# Mutating a minibinder against a barstar domain-containing protein

The target is a protein containing a barstar (barnase inhibitor) domain, and the sequence used here may be just one domain of it. The site consists of a loop and the helices beside it, with a mixture of charged and nonpolar side chains. All structures and binding effects described here come from computer prediction, with none measured in the laboratory.

Target sequence: MSEREYFACVGRRPGTFVGTASSFHQLTAFLTGYDQHAMRHGGQGLTGWHEWLIARRGRDCNHAWPGQVLHIALPEGWNNIADLPPEDEKHGIKILFQLLDEFAAEREESPGAQNSDGCSSFRGTTLIKP

Starting minibinder, 76 residues: PSKEEKIEILISKLVNLAKQAGLSEDEVEYFEARVRRAKKTGSEEDIEKVRKMIRNYKNKKDMLKVLEEFEKLIQQ

A model of the two together, with the target as the first chain:
Amino acid sequence: MSEREYFACVGRRPGTFVGTASSFHQLTAFLTGYDQHAMRHGGQGLTGWHEWLIARRGRDCNHAWPGQVLHIALPEGWNNIADLPPEDEKHGIKILFQLLDEFAAEREESPGAQNSDGCSSFRGTTLIKP
Amino acid sequence: PSKEEKIEILISKLVNLAKQAGLSEDEVEYFEARVRRAKKTGSEEDIEKVRKMIRNYKNKKDMLKVLEEFEKLIQQ
């Protein structure tokens, strides 16, 4: 199963992965754990994701990647990432998985794991490739 | 054109400007829903939420001008 297929699977059935009352905050915690596990075992995880989000927004702020996603999804602002209003949370989750799908697709088109010596328009610096 | 027709023209302008700012279909749909909520309620709170959204877009200057016209019509 590709990384892109995995993210799509999580987005379709978030309760299978994080429990019945799947929240934006729980899903970002799950994805952080996924990335931590990948880093310990030489996987790609979310390598380049934070930088990709900044490039997609066209500007940076001092937020970690969950806040970057919410700036795209809820440009009017939010108060508490762990306690979003239900409509905002549903929209935030929708945008999260849309962005993950875009990121994964672009990463597959310009695979950072391949030593092509080619460029990656947005890939971060990785230990195995630039 | 009637007041309602003028309002719909301004909403269409805002939606088109949001698309020109590079928003995805889902982001544009969310933006339009917030604009239409402001139309329905006429509340300063809902208009301010739309204004905050626009301030994050790269074509905010043009969009804020259109929002100002929209605000004047819905508050008549």
């Amino acid at each position: 199963m590709s990384e892109r297929e995995y993210f799509a699977c999580v987005g379709r059935r978030p309760g299978t992965f994080v429990g019945t009352a799947s929240s934006f905050h729980q899903l970002t915690a799950f994805l952080t754990g996924y990335d931590q596990h990948a880093m310990r075992h030489g996987g790609q995880g979310l390598t380049g994701w934070h930088e990709w989000l900044i490039a997609r927004r066209g500007r940076d702020c001092n937020h970690a990647w969950p806040g970057q996603v919410l700036h795209i999804a809820l440009p009017e602002g939010w108060n508490n990432i762990a306690d979003l209003p239900p409509e905002d949370e549903k929209h935030g989750i929708k945008i999260l998985f849309q962005l993950l799908d875009e990121f994964a697709a672009e990463r597959e088109e310009s695979p950072g794991a391949q030593n092509s010596d080619g460029c990656s328009s947005f890939r971060g610096t990785t230990l195995i490739k630039p | 054109p009637s007041k309602e027709e003028k309002i719909e023209i301004l909403i269409s302008k805002l939606v088109n400007l949001a698309k020109q700012a590079g928003l995805s279909e889902d982001e544009v749909e969310y933006f339009e829903a917030r604009v239409r909520r402001a139309k329905k309620t006429g509340s300063e709170e809902d208009i301010e939420k739309v204004r905050k959204m626009i301030r994050n877009y790269k074509n905010k200057k043009d969009m804020l001008k259109v929002l100002e016209e929209f605000e004047k019509l819905i508050q008549q």

At the start, the binder's loop residue Ser24 hydrogen bonds to target Gln98. On binder helix 2, Asp26 and Glu27 pair with target Lys94 and Arg56, Tyr30 rests against target Leu74, Glu76 and His91, and Arg34 pairs with target Glu76 and Asp88. Binder helix 3 lies along target Pro75 and Glu76. Each mutant is made from, and compared with, the best design so far, called the parent.

## 1. Ser24Pro/Asn56Arg

Ser24Pro/Asn56Arg is a far better predicted binder and becomes the parent. Binder Asn56 hydrogen bonds to target Arg59 and the Pro75 backbone, whereas arginine forms a salt bridge with target Glu76 while still touching Pro75. Proline at 24 gives up serine's bond to target Gln98.

The pose also shifts. Binder Glu27 leaves target Arg56 for His91, binder Asp26 and Ala33 reach target Gln98 and Glu87, and binder Tyr30 leaves Glu76. The new charge pair plausibly helps, but neither mutation can be credited alone.

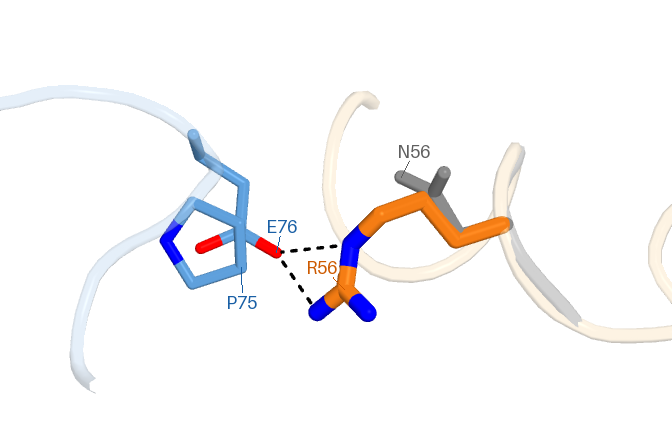
Asn56Arg beside target Pro75 and Glu76, with the old binder laid onto the new pose, the old side chain gray, the new one orange and target residues blue. These views use one predicted model apiece and draw its polar contacts as dashes; the text follows the consensus of the predictions, so the two can differ.

## 2. Tyr30His

Tyr30His has a strongly negative predicted effect, so the parent stays. The binder's tyrosine touches target Leu74, Glu87, Asp88 and His91 and hydrogen bonds to Asp88. The shorter histidine may not span this patch here, although the mutant cannot be placed reliably enough to tell.

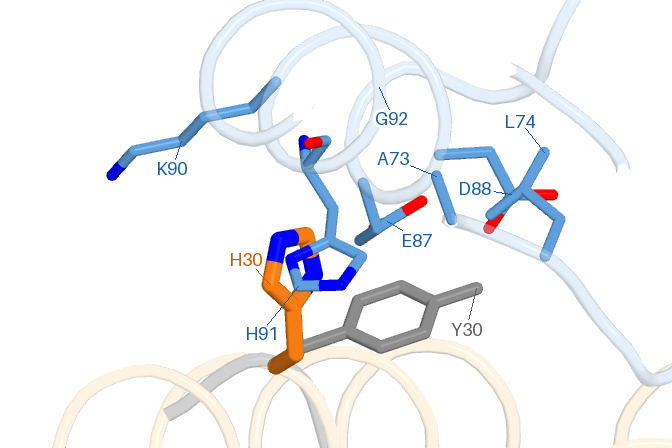
Tyr30His laid onto the parent's pose, near target Leu74, Glu87, Asp88 and His91.

## 3. Asp26Leu

Asp26Leu gives a better predicted binder and is carried forward. The hydrogen bond to target Gln98 disappears, while contact with target Lys94 remains. Lysine has a long hydrocarbon stem beneath its charge, which may suit leucine, and leucine also costs less than aspartate to withdraw from water.

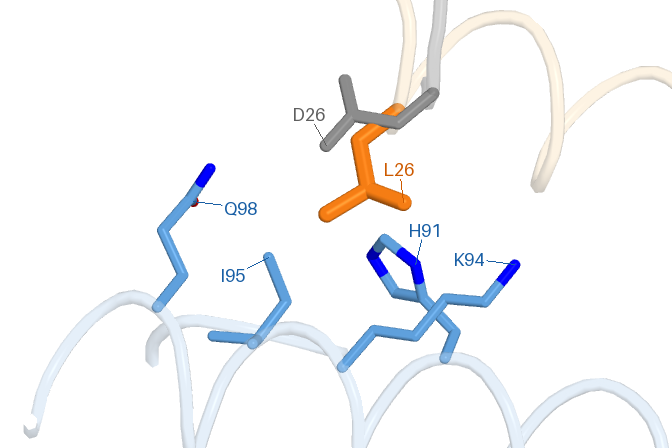
Asp26Leu with target His91, Lys94, Ile95 and Gln98.

## 4. Tyr30His

On the parent carrying Leu26, Tyr30His is a much poorer predicted binder and is dropped. Histidine keeps contact with target His91 and hydrogen bonds to target Glu76, but loses tyrosine's contacts with Leu74, Glu87 and Asp88.

The binder moves, so that its Glu29 parts from target Lys94 and its Ala33 and Arg37 from target Glu87. New contacts from binder Arg34 to target Glu76 and binder Met53 to target Pro75 apparently do not compensate.

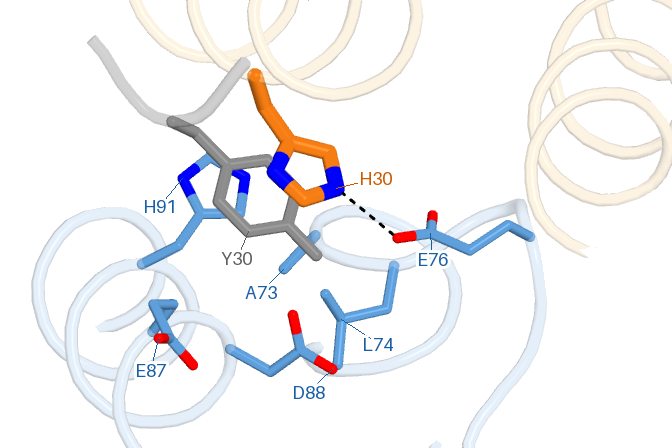
Tyr30His among target Leu74, Glu76, Glu87, Asp88 and His91.

## 5. Arg56Glu

The predicted effect of Arg56Glu is strongly negative, and arginine stays. In the parent it lies against target Pro75 and forms a salt bridge with Glu76. The mutant has no dependable pose, but reversing the charge would put an acid beside an acid, making repulsion a likely cause.

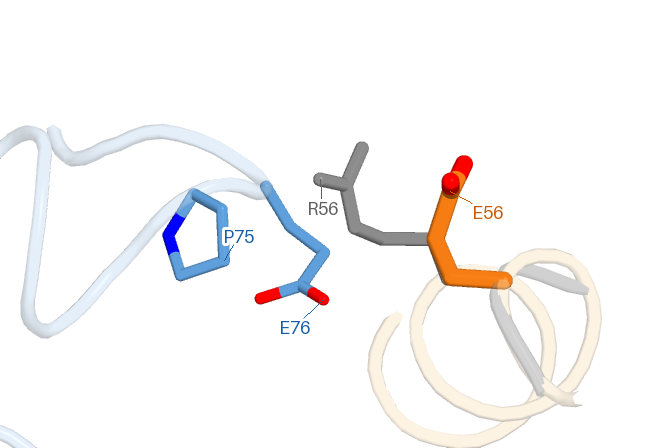
Arg56Glu laid onto the parent's pose beside target Pro75 and Glu76.

## 6. Tyr30Leu

Tyr30Leu makes a far poorer predicted binder and is set aside. Its placement on the target is uncertain. Leucine has neither the flat ring nor the hydroxyl that lets tyrosine hydrogen bond to target Asp88, which suggests that nonpolar bulk alone is insufficient here.

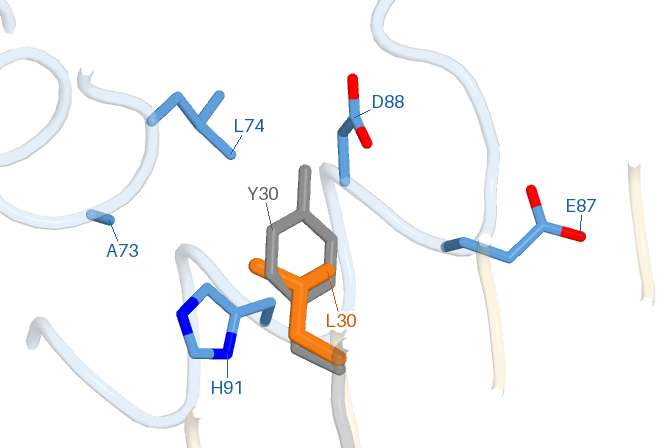
Tyr30Leu overlaid on the parent's pose, with target Leu74, Glu87, Asp88 and His91.

## 7. Lys49Arg

Lys49Arg, on binder helix 3, has a positive predicted effect and joins the parent. Lysine forms a salt bridge with target Glu76. Arginine still touches Glu76, but pairs with target Asp88 and hydrogen bonds to the backbone of target Gly77. Since the charge is unchanged, the gain probably reflects arginine's broad guanidinium group, which can engage the target's loop and helix together.

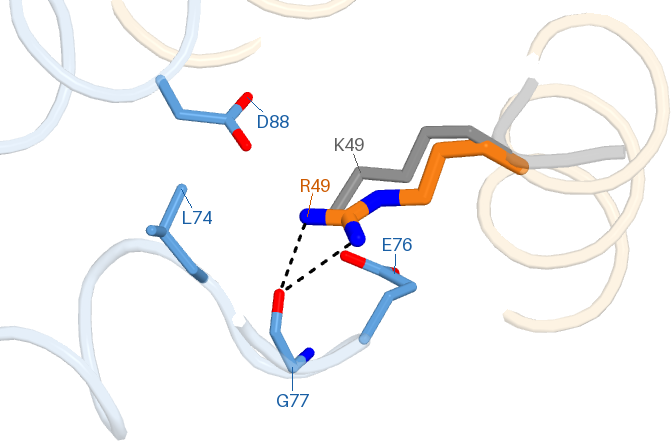
Lys49Arg with target Leu74, Glu76, Gly77 and Asp88.

## 8. Arg34Lys/Arg49Lys

With Arg34Lys/Arg49Lys, the design is a much poorer predicted binder, so both arginines remain. Each pairs with target Asp88 in the parent, while the mutant yields no trustworthy pose. Preserving charge is apparently not enough, though this mutant cannot divide the loss between the positions.

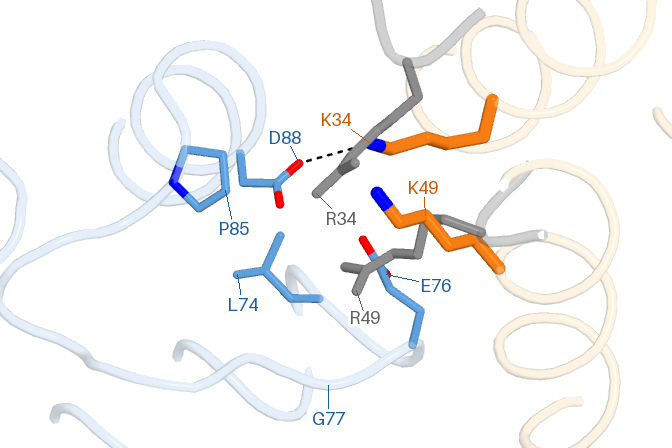
Arg34Lys/Arg49Lys with target Leu74, Glu76, Gly77, Pro85 and Asp88.

## 9. Tyr30Asn

For Tyr30Asn the predicted effect is large and negative, and the parent is kept. No reliable pose emerges. Asparagine can form hydrogen bonds, but is probably too small to reach target Asp88 while also covering Leu74 and His91.

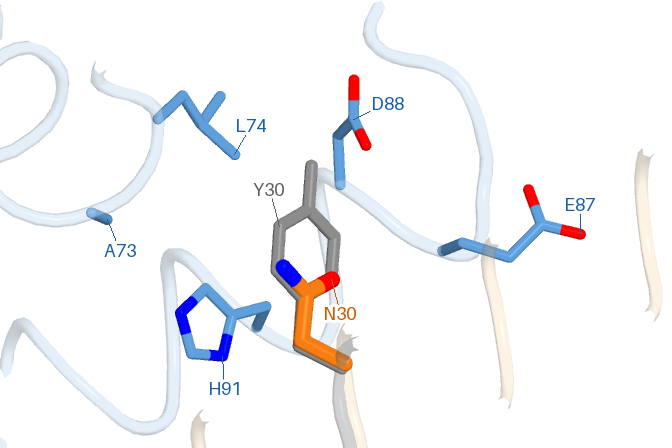
Tyr30Asn laid onto the parent's pose, near target Leu74, Glu87, Asp88 and His91.

## 10. Tyr30His

On the parent carrying Arg49, the predicted effect of Tyr30His is roughly neutral, and tyrosine is retained. Histidine now hydrogen bonds to target Asp88 and touches His91, although contact with target Leu74 and Glu87 is lost.

This design differs from mutant 4, where histidine is very costly, only by Lys49Arg. Binder Arg49 may steady the pose enough for the smaller ring to serve. A mutation's effect can depend on the sequence around it.

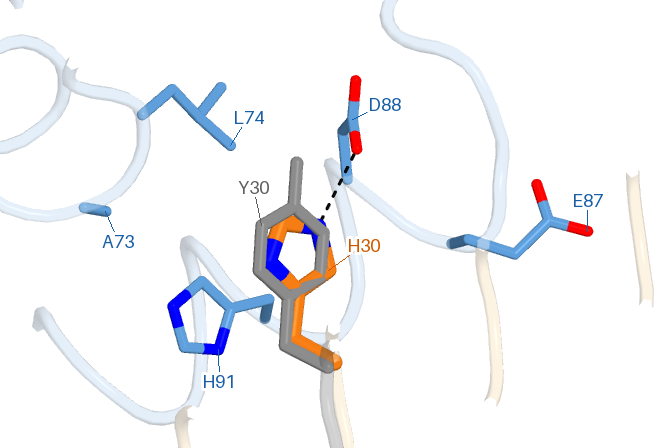
Tyr30His with target Leu74, Glu87, Asp88 and His91.

## 11. Arg56Gln

Arg56Gln is a far poorer predicted binder and is not kept. Glutamine only grazes target Pro75, and the salt bridge to target Glu76 is gone. Because glutamine is neutral, repulsion cannot explain this loss, which suggests that arginine's own contacts matter.

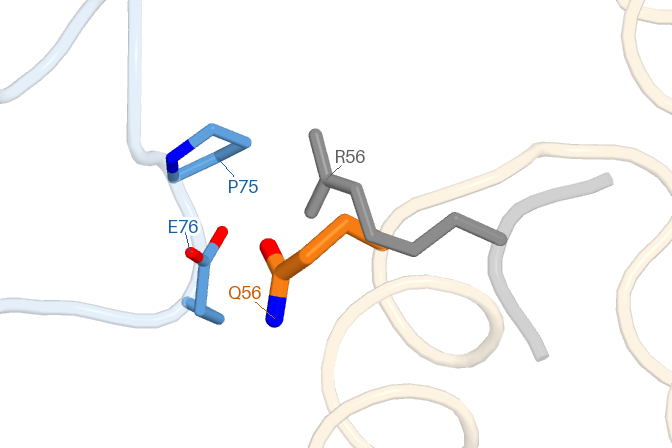
Arg56Gln beside target Pro75 and Glu76.

## 12. Leu26Trp/Met53Asn

Leu26Trp/Met53Asn has a strongly negative predicted effect, leaving the parent unchanged. Binder Leu26 normally rests on target Lys94, and binder Met53 on target Glu76. Tryptophan may crowd the former site or asparagine may underfill the latter, but with simultaneous mutations and an uncertain pose, the cause is unresolved.

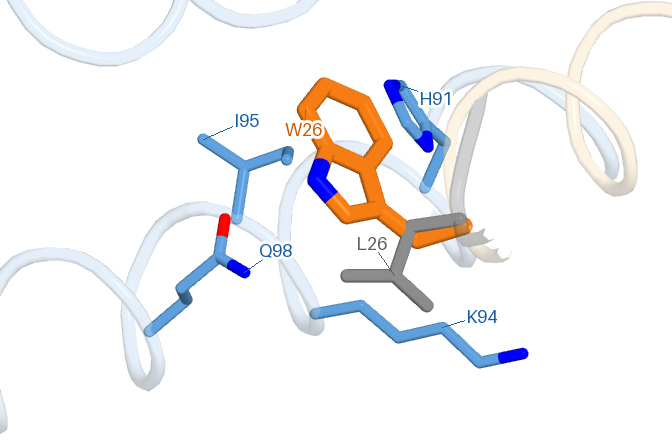
Leu26Trp laid onto the parent's pose, with target His91, Lys94, Ile95 and Gln98.

## 13. Glu27His/Arg49Lys

Glu27His/Arg49Lys yields a much poorer predicted binder and is discarded. Binder Glu27 only brushes target His91 and Ile95, whereas histidine lies against target Pro75. Lysine at 49 pairs with target Glu76 and Asp88 but lacks the bond to the Gly77 backbone.

Elsewhere, binder Arg56 loses its salt bridge to target Glu76, while binder Leu26 and Arg34 gain contact with target Ile95 and Glu87. Undoing mutant 7 probably costs something, but His27 may share the responsibility.

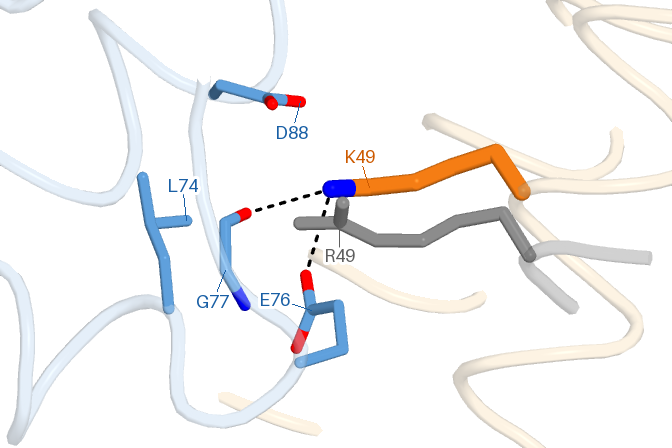
Arg49Lys with target Leu74, Glu76, Gly77 and Asp88.

## 14. Arg34Lys

Arg34Lys alone has a large negative predicted effect, so arginine stays. Lysine preserves the salt bridge to target Asp88 and adds contact with target Glu87, while binder Tyr30 loses touch with Glu87 and binder Lys52 with target Glu76. These modest changes do not readily explain so large a loss, though arginine's shape may help align the interface.

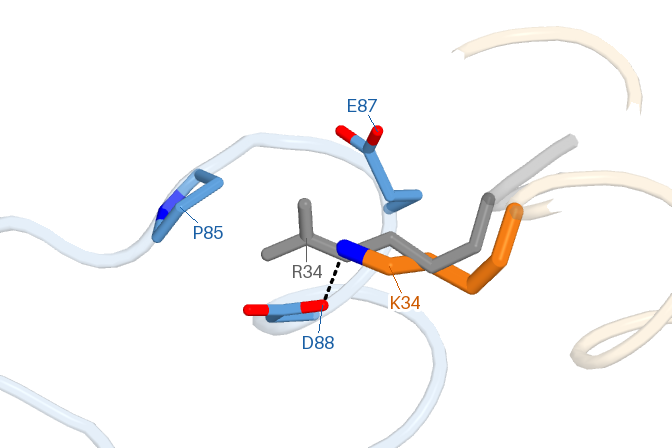
Arg34Lys with target Pro85, Glu87 and Asp88.

## 15. Arg34Leu/Arg56Met

The Arg34Leu/Arg56Met mutant is a far poorer predicted binder and goes no further. It cannot be positioned with confidence. Neither nonpolar replacement can reproduce the arginines' salt bridges to target Asp88 and Glu76, a likely reason for the loss, although their separate shares are unknown.

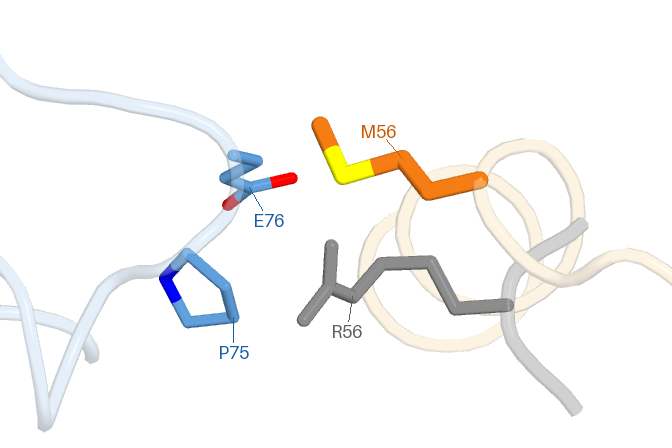
Arg56Met beside target Pro75 and Glu76.

## 16. Arg37His/Lys52His

The predicted effect of Arg37His/Lys52His is strongly negative, and the parent stands. At binder position 37, a salt bridge to target Glu87 becomes a hydrogen bond. At position 52, steady contact with target Glu76 disappears. Binder Arg34 picks up a salt bridge to Glu87 without rescuing the design. Histidine is mostly uncharged at neutral pH, so the pair may leave too little positive charge facing these acids.

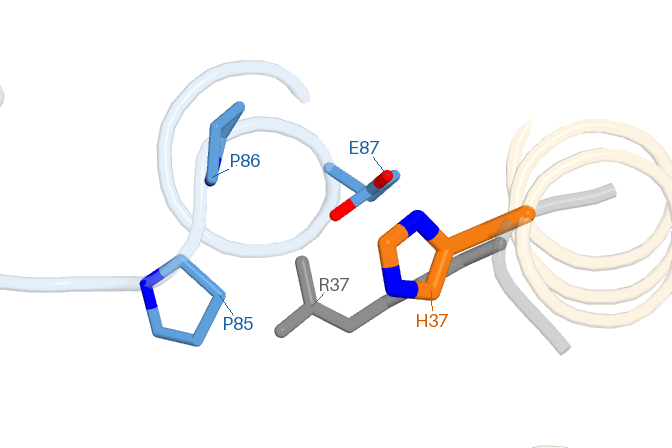
Arg37His with target Pro85, Pro86 and Glu87.

## 17. Tyr30Ala

Tyr30Ala produces a much poorer predicted binder and is rejected. The pose is unreliable, but a methyl group presumably leaves empty the space tyrosine fills between target Leu74 and His91, and it cannot hydrogen bond to target Asp88.

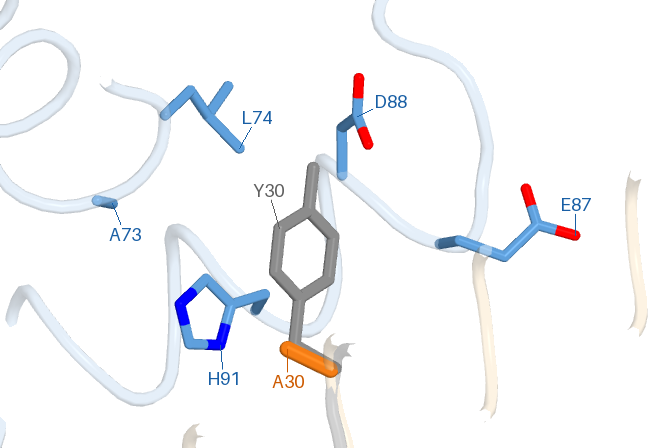
Tyr30Ala overlaid on the parent's pose, near target Leu74, Glu87, Asp88 and His91.

## 18. Arg49His

Arg49His leaves predicted binding about unchanged, and the parent keeps arginine. Histidine touches target Glu76 but makes neither the bond to the Gly77 backbone nor the salt bridge to Asp88. The contacts do not explain this tolerance, and they caution against treating those bonds as essential or as the whole explanation for mutant 7.

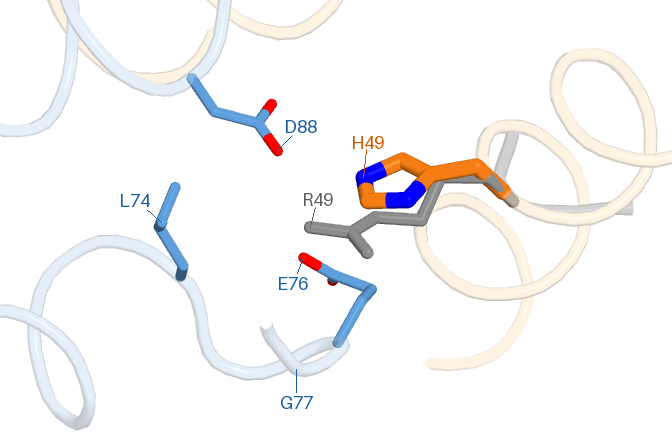
Arg49His with target Leu74, Glu76, Gly77 and Asp88.

## The resulting design

The best design is mutant 7, which carries Ser24Pro/Asp26Leu/Lys49Arg/Asn56Arg. It is a far better predicted binder than the starting design, and its interface is modelled with confidence.

Final sequence: PSKEEKIEILISKLVNLAKQAGLPELEVEYFEARVRRAKKTGSEEDIERVRKMIRRYKNKKDMLKVLEEFEKLIQQ

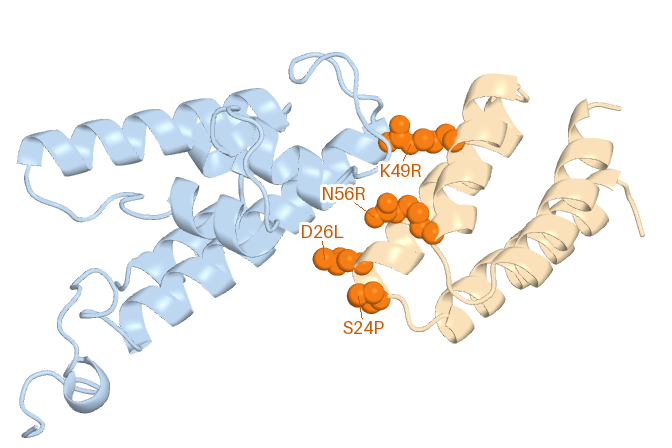
The final complex, with the target pale blue, the binder pale orange and side chains that differ from the start as orange spheres.

## What this target wants from a binder

The predictions favor long, positively charged side chains on binder helices 2 and 3, facing the target's acids. Binder Arg56 pairs with target Glu76 and binder Arg34 with target Asp88, and single mutations support arginine at both positions. Binder Arg37 meets target Glu87, while binder Lys52 and Met53 lie against target Glu76, though these are tested only in double mutants. At binder position 49, arginine is favored over lysine, and histidine does about as well as arginine.

Amid these charges, the predictions favor an aromatic hydrogen bond donor at binder position 30, touching target His91 and bonding to Asp88. Tyrosine is the most dependable choice, with histidine matching it only in the parent carrying Arg49. At binder position 26, nonpolar leucine is preferred to aspartate against target Lys94.

The changes to avoid, on these predictions, are small or nonaromatic residues at binder position 30, an acid or a neutral amide at 56, and lysine at 34, where keeping the charge does not preserve predicted binding.